# Mutational series of a minibinder against Flavobacterium immunity protein 50

Target, immunity protein 50 of a Flavobacterium polymorphic toxin system: MNIKFERIKRAEFKNKQNSIVLFEKTSDDNFGEIQWNGCVFQFGWRGDFILPVVKEIDLMRFGLGVDFNFVIVDIVKKEIIYKIELDDYFINFIVKGNVIYIASELKVIQLEIDNFEILNEFYLPEIFDDFVITNDSIIASCIDNQTINLSNF

Starting minibinder, 70 residues: NIADLEISYKKLDKDLLVIGRRFGLSDRYALRLRRKVLIEADANPGAESFIVPYETPAGQRLRVLVERNQ

Co-folded model of the target and the binder:
Amino acid sequence: MNIKFERIKRAEFKNKQNSIVLFEKTSDDNFGEIQWNGCVFQFGWRGDFILPVVKEIDLMRFGLGVDFNFVIVDIVKKEIIYKIELDDYFINFIVKGNVIYIASELKVIQLEIDNFEILNEFYLPEIFDDFVITNDSIIASCIDNQTINLSNF
Amino acid sequence: NIADLEISYKKLDKDLLVIGRRFGLSDRYALRLRRKVLIEADANPGAESFIVPYETPAGQRLRVLVERNQ
């Protein structure tokens, strides 16, 4: 079953039986719901520019990036098992092999998927745009078309 | 052509979202403008207002007046 993220209204937040609230702040204006494998999670966020990104990491874990945070959630334990606070707004992440690549405005962090070791940090010359995956490389592209090779061969 | 705009530093993110919609800025380009405002605000900590020049990807020049206490 594919992981599903939907925006919900404030009235729907904390108003569903057996849902798990991952995080919230009183100042949050936006609310979301994640459904996966019979589990329901909810969270709040403040930022207006970048929507939350939710992706499966493996059969039991998903990643969630929003505002200045990236978290990993274990659906068996039903809790956040890892959290990192970023220097600037989270934009996107991808998983390739045993590495999670986490992009914020001017940085990409390489995180080892099982022990959460930060393997490397890449500083970008301009605002992150997207990941480009080729057969041999993972590349960060910036909004001005500059690129940084995230793969060391 | 220069577009003159006035925004509130207290409502920075909301005002920049309006600018982004008006001038067709993507989320990344709105964040770039936000970053420029923050840099200028830090460079002028005592100023009640300051101006941030910005050029959109389409070549539209903006002159953004930022009011710190509005």

The site lay mostly on target loops, which mixed nonpolar and aromatic residues (Phe49, Ile50, Tyr89, Leu106, Ile127, Phe128, Ile143) with acidic ones (Asp48, Asp88, Glu105, Glu126). Target strands added Asp29, Ile91 and Asp129. The binder faced this surface with helices 1 and 2.

All structures were predicted, and every binding outcome was computed from them rather than measured. Each variant was built on and compared with the best design so far, called the template.

## 1. D13L

Asp13, in binder helix 1, rested against target Phe49 and hydrogen-bonded to target Tyr89. Changing it to leucine was predicted to hurt binding badly. The variant could not be placed reliably on the target, perhaps because leucine cannot make the hydrogen bond that helped position the helix.

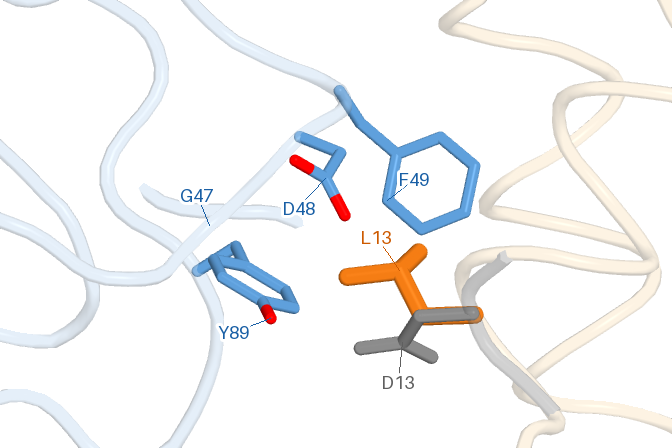
D13L laid onto the template's pose, with the old side chain gray, the new one orange, and target Gly47, Asp48, Phe49 and Tyr89 blue. Here and below, any dashes link polar atoms that lie close in one sampled model; the text goes by what most predictions agree on, which may be fewer bonds.

## 2. L17A

Binder Leu17, in helix 1, only grazed target Asp48 and Phe49. Alanine seemed to help modelled binding, and the variant became the template. Ala17 packed against both residues, and binder Leu31 gained contact with target Ile91. The smaller side chain probably let the binder settle closer.

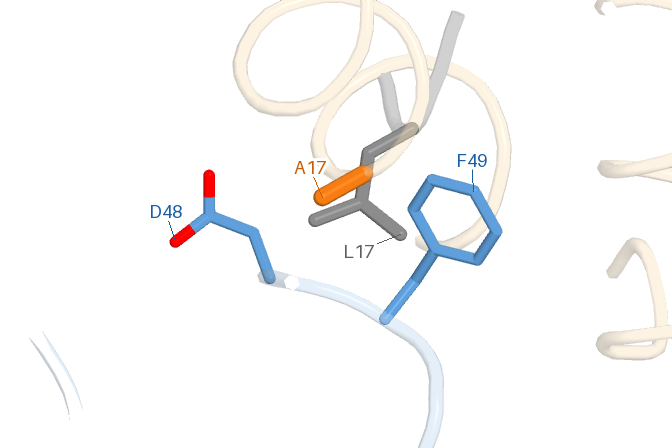
L17A beside target Asp48 and Phe49.

## 3. Y29H

Tyr29, in binder helix 2, lay against target Ile143. The histidine variant's predicted affinity rose above the template's, and Y29H was carried forward. His29 kept the same partner, while binder Arg34 gained contact with target Phe49 and binder Ala17 eased away from target Asp48. A smaller ring may have fitted better, but the contacts did not clearly explain the gain.

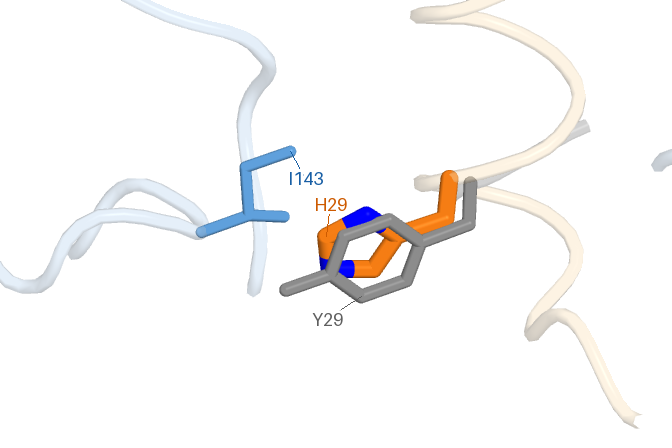
Y29H beside target Ile143.

## 4. L31F

Leu31, in binder helix 2, sat among target Phe49, Ile50, Tyr89, Ile91 and Glu105. Phenylalanine here was predicted to weaken binding greatly. The ring kept those neighbours and reached target Ile127, but binder Lys14 lost its packing against target Asp48. The pocket probably suited leucine's shape better, so that the rigid ring shifted the binder.

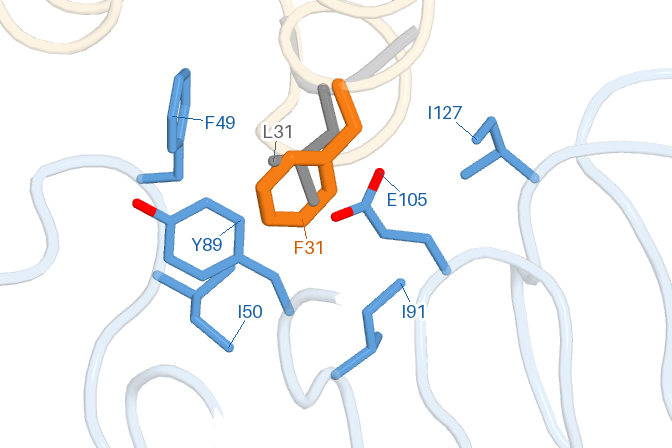
L31F among target Phe49, Ile50, Tyr89, Ile91, Glu105 and Ile127.

## 5. R28M

Binder Arg28, in helix 2, touched target Ile127, Asp129 and Ile143, forming a salt bridge to Asp129 and a hydrogen bond to its backbone. Methionine seemed to hurt computed binding. It packed against target Ile91, Ile127 and Ile143 but made neither polar link, and binder Arg34 left target Phe49. Nonpolar contact apparently could not replace the charge pair and hydrogen bond.

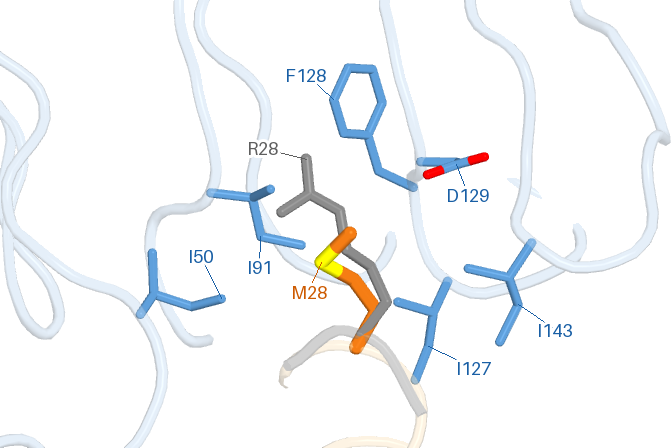
R28M near target Ile91, Ile127, Asp129 and Ile143.

## 6. L31P

Proline replaced binder Leu31 in the pocket formed by target Phe49, Ile50, Tyr89, Ile91 and Glu105. Expected affinity sank far below the template's. No dependable binding mode emerged. Proline lacks both leucine's reach and a backbone amide hydrogen, so it probably underfilled the pocket and distorted helix 2.

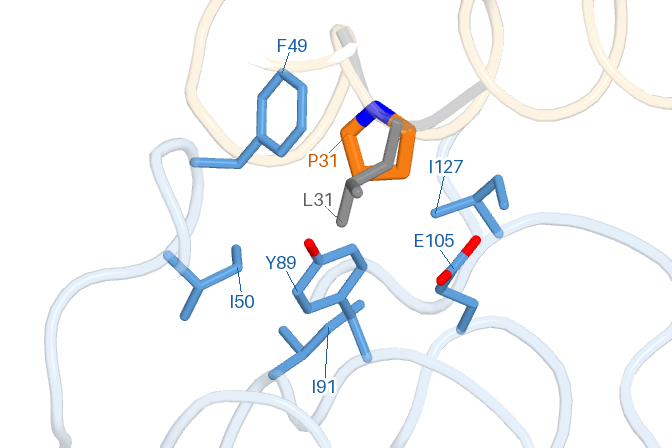
L31P laid onto the template's pose, among target Phe49, Ile50, Tyr89, Ile91 and Glu105.

## 7. D13L+L16Q

In binder helix 1, Asp13 and Leu16 both touched target Phe49, and Asp13 hydrogen-bonded to target Tyr89. The double mutation was predicted to hurt binding severely. Leu13 made a backbone hydrogen bond to target Arg46, and Gln16 hardly reached the target. Binder Lys14 and Asp15 also engaged Arg46, while Lys14 lost its salt bridges to target Asp29 and Asp48, suggesting that the helix had slipped. D13L had been damaging alone, so the contribution of L16Q was unclear.

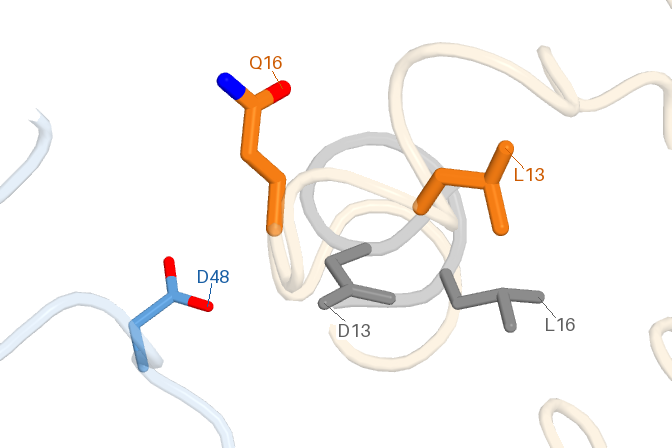
D13L+L16Q near target Asp48, with the template binder laid onto the new pose.

## 8. D13G+A17L

Binder Asp13 contacted target Phe49 and Tyr89, whereas binder Ala17 only brushed target Asp48 and Phe49 in this template. Glycine and leucine at these positions seemed to reduce modelled binding. Neither made much contact, the Tyr89 hydrogen bond disappeared, and binder Lys14 and Arg34 lost some packing. Both mutations may have contributed, since glycine tends to destabilize helices and A17L undid an earlier gain.

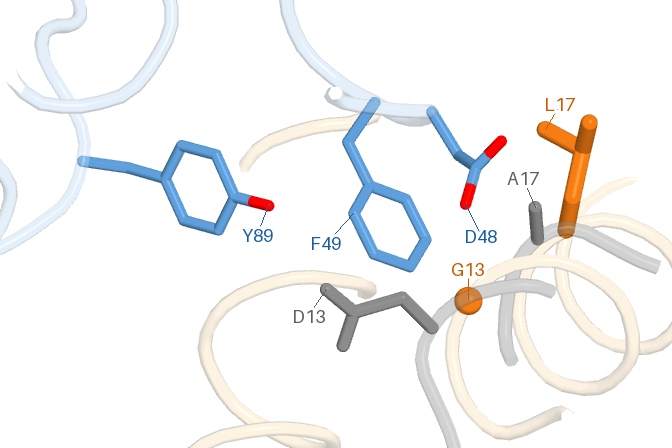
D13G+A17L beside target Asp48, Phe49 and Tyr89.

## 9. L31N

Asparagine replaced binder Leu31 between target Phe49, Ile50, Tyr89, Ile91 and Glu105. The variant's computed affinity fell far below the template's. Its placement on the target was uncertain. A short, polar amide was probably a poor match for a largely hydrophobic pocket.

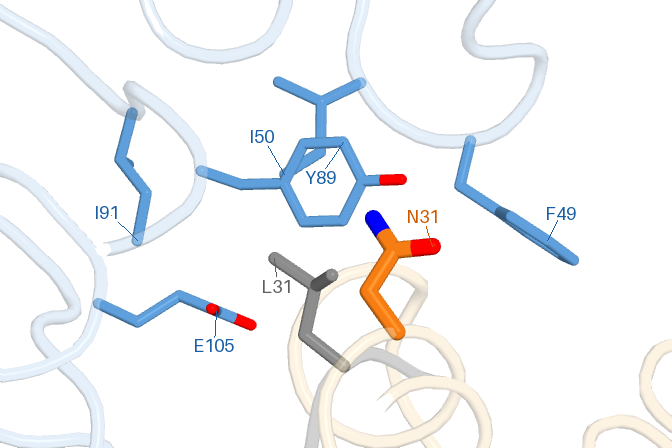
L31N among target Phe49, Ile50, Tyr89, Ile91 and Glu105.

## 10. R34F

Binder Arg34, in helix 2, lay against target Phe49 and Tyr89. Phenylalanine was predicted to do major harm to binding. It found no stable partner, binder Ala30 lost target Phe49, and binder Asp13 traded target Phe49 and Tyr89 for Arg46. Arginine's flexible chain may have fitted along the aromatic residues in a way that a rigid ring could not.

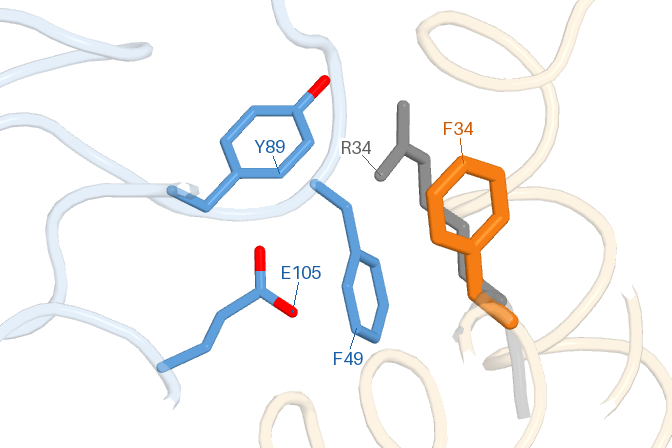
R34F near target Phe49, Tyr89 and Glu105.

## 11. A30T+K36A

In binder helix 2, Ala30 touched target Phe49, while Lys36 had no consistent partner. Together the mutations seemed to help predicted binding, and both entered the template. Thr30 stayed on Phe49, and Ala36 remained without steady contact. Binder Ala17 now packed against target Asp48 and Phe49, as binder Leu16 and Arg34 drew away from Phe49. Threonine may have covered that ring better, but this variant alone could not apportion the credit.

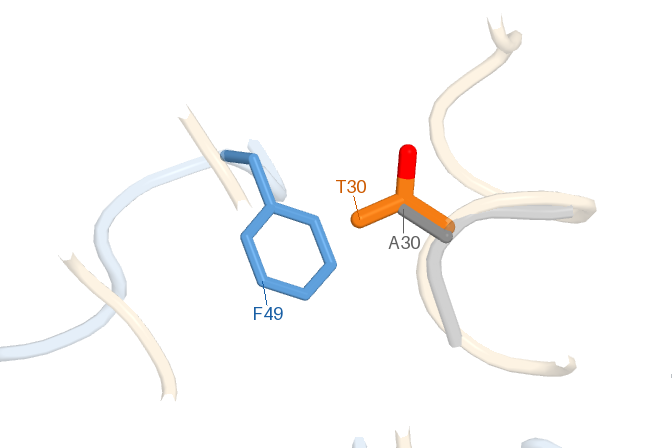
A30T beside target Phe49.

## 12. T30A

Binder Thr30, which rested on target Phe49, was returned to alanine with Ala36 retained. Predicted affinity dropped below the template's. Ala30 still touched Phe49, so threonine's advantage probably came from a fuller fit against the same ring. This comparison isolated a benefit from Thr30 without establishing one from K36A.

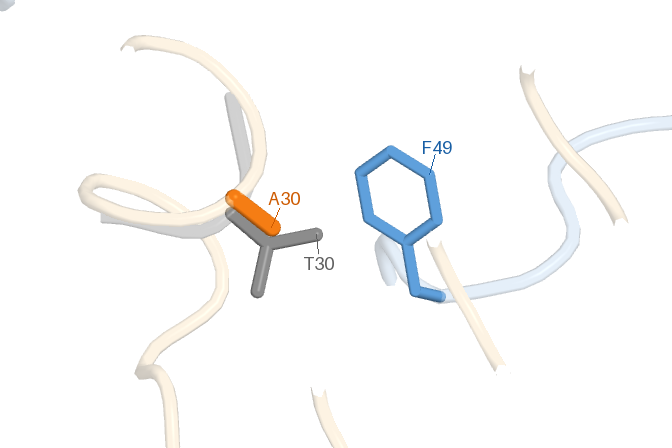
T30A beside target Phe49.

## 13. H29E

Binder His29 leaned on target Ile143. Glutamate in its place was predicted to hurt binding. Glu29 held no lasting contact with the target. A carboxylate probably covered the isoleucine less well than either ring had, and its charge may have been unwelcome near an acidic surface.

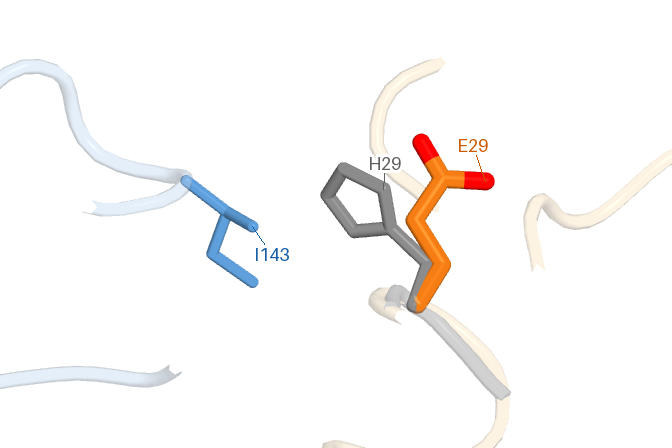
H29E beside target Ile143.

## 14. L31H

Histidine replaced binder Leu31 against target Phe49, Ile50, Tyr89, Ile91 and Glu105. Modelled binding seemed to suffer greatly. The prediction gave no trustworthy arrangement of the complex. A flat, polar ring probably matched neither the shape nor the chemistry of the pocket.

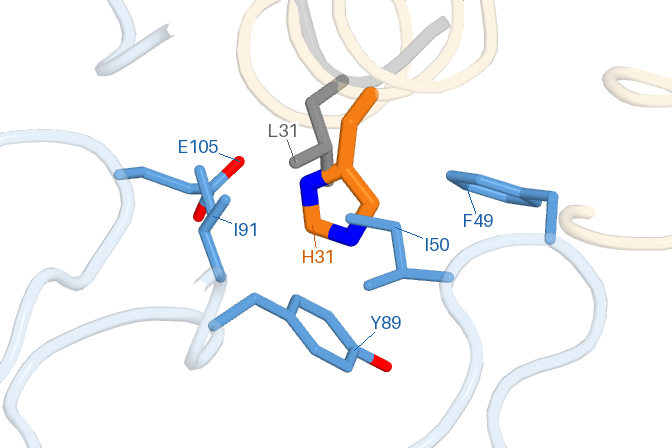
L31H among target Phe49, Ile50, Tyr89, Ile91 and Glu105.

## 15. L31M

Binder Leu31, in the same pocket, was changed to methionine. Expected affinity ended far below the template's. Met31 still touched target Phe49, Ile50, Tyr89, Ile91 and Glu105, so the contacts did not explain the loss. Taken with L31F, the result suggested that leucine's branched shape mattered as well as its hydrophobicity.

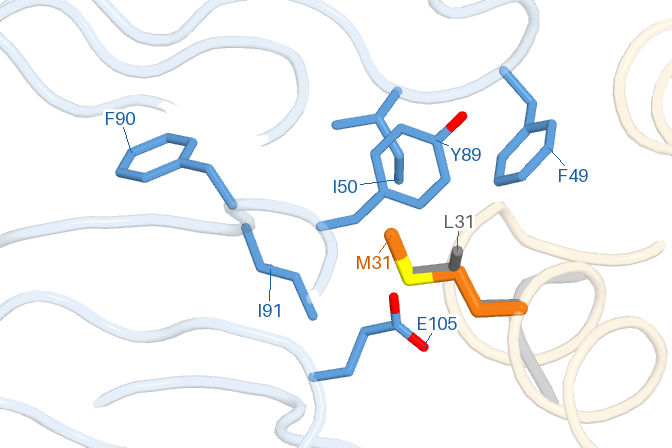
L31M among target Phe49, Ile50, Tyr89, Phe90, Ile91 and Glu105.

## 16. D13E+L16F

Binder Asp13 hydrogen-bonded to target Tyr89 and touched target Phe49 and the like-charged Asp48, while binder Leu16 only skimmed Phe49. Enlarging both residues was predicted to hurt binding sharply. Glu13 kept the hydrogen bond but packed against Tyr89 instead of Asp48 and Phe49, and Phe16 remained marginal. The longer acid may have fitted poorly, although neither mutation was tested alone.

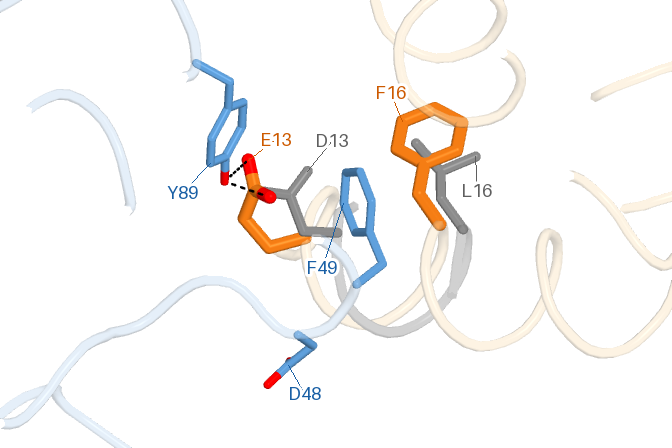
D13E+L16F beside target Asp48, Phe49 and Tyr89.

## 17. K14R

Binder Lys14, in helix 1, formed salt bridges with target Asp29 and Asp48, plus packing and a backbone hydrogen bond with Asp48. Arginine seemed neutral for predicted binding, and the template stayed unchanged. Arg14 kept only the backbone hydrogen bond, suggesting that these salt bridges contributed little.

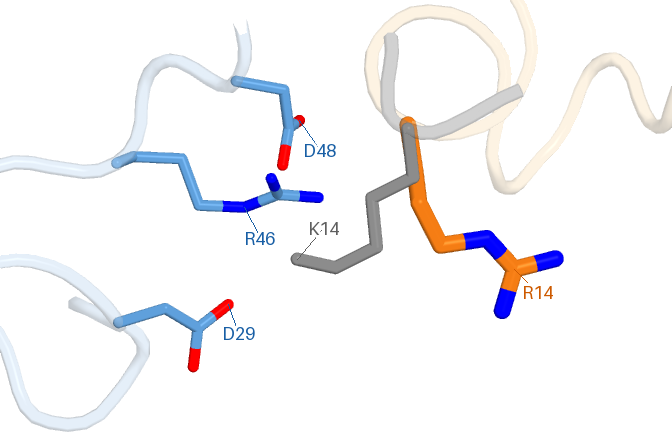
K14R near target Asp29, Arg46 and Asp48.

## Final design and target preferences

The best design was variant 11, which carried L17A+Y29H+A30T+K36A. It had a confidently modelled interface and was predicted to bind far better than the start.

Final sequence: NIADLEISYKKLDKDLAVIGRRFGLSDRHTLRLRRAVLIEADANPGAESFIVPYETPAGQRLRVLVERNQ

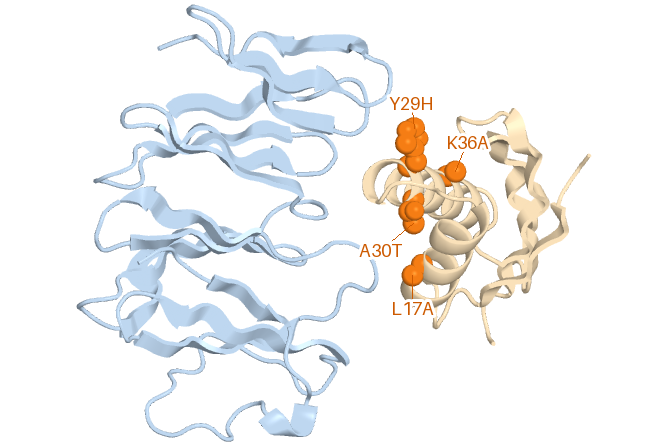
The final complex, with the target pale blue, the binder pale orange and the side chains that differ from the start as orange spheres.

The predictions favored leucine at binder position 31, seated among target Phe49, Ile50, Tyr89, Ile91 and Glu105. Every replacement tried there was far worse, including the hydrophobic ones. Around target Phe49 and Tyr89, they favored a binder with a short, hydrogen-bonding Asp13, a small Ala17, threonine over alanine at 30 and arginine over phenylalanine at 34.

Elsewhere, they favored binder Arg28 paired with target Asp129, and binder His29 against target Ile143. Binder Arg32 formed a salt bridge with target Glu126, as did binder Arg35 with target Asp88 and Glu105, though neither position was varied. Binder position 14 accepted lysine or arginine. On this computed evidence, the changes to avoid were replacing Leu31 or Asp13, adding bulk at 17, removing the charge at 28, and placing an acid at 29 or an aromatic ring at 34.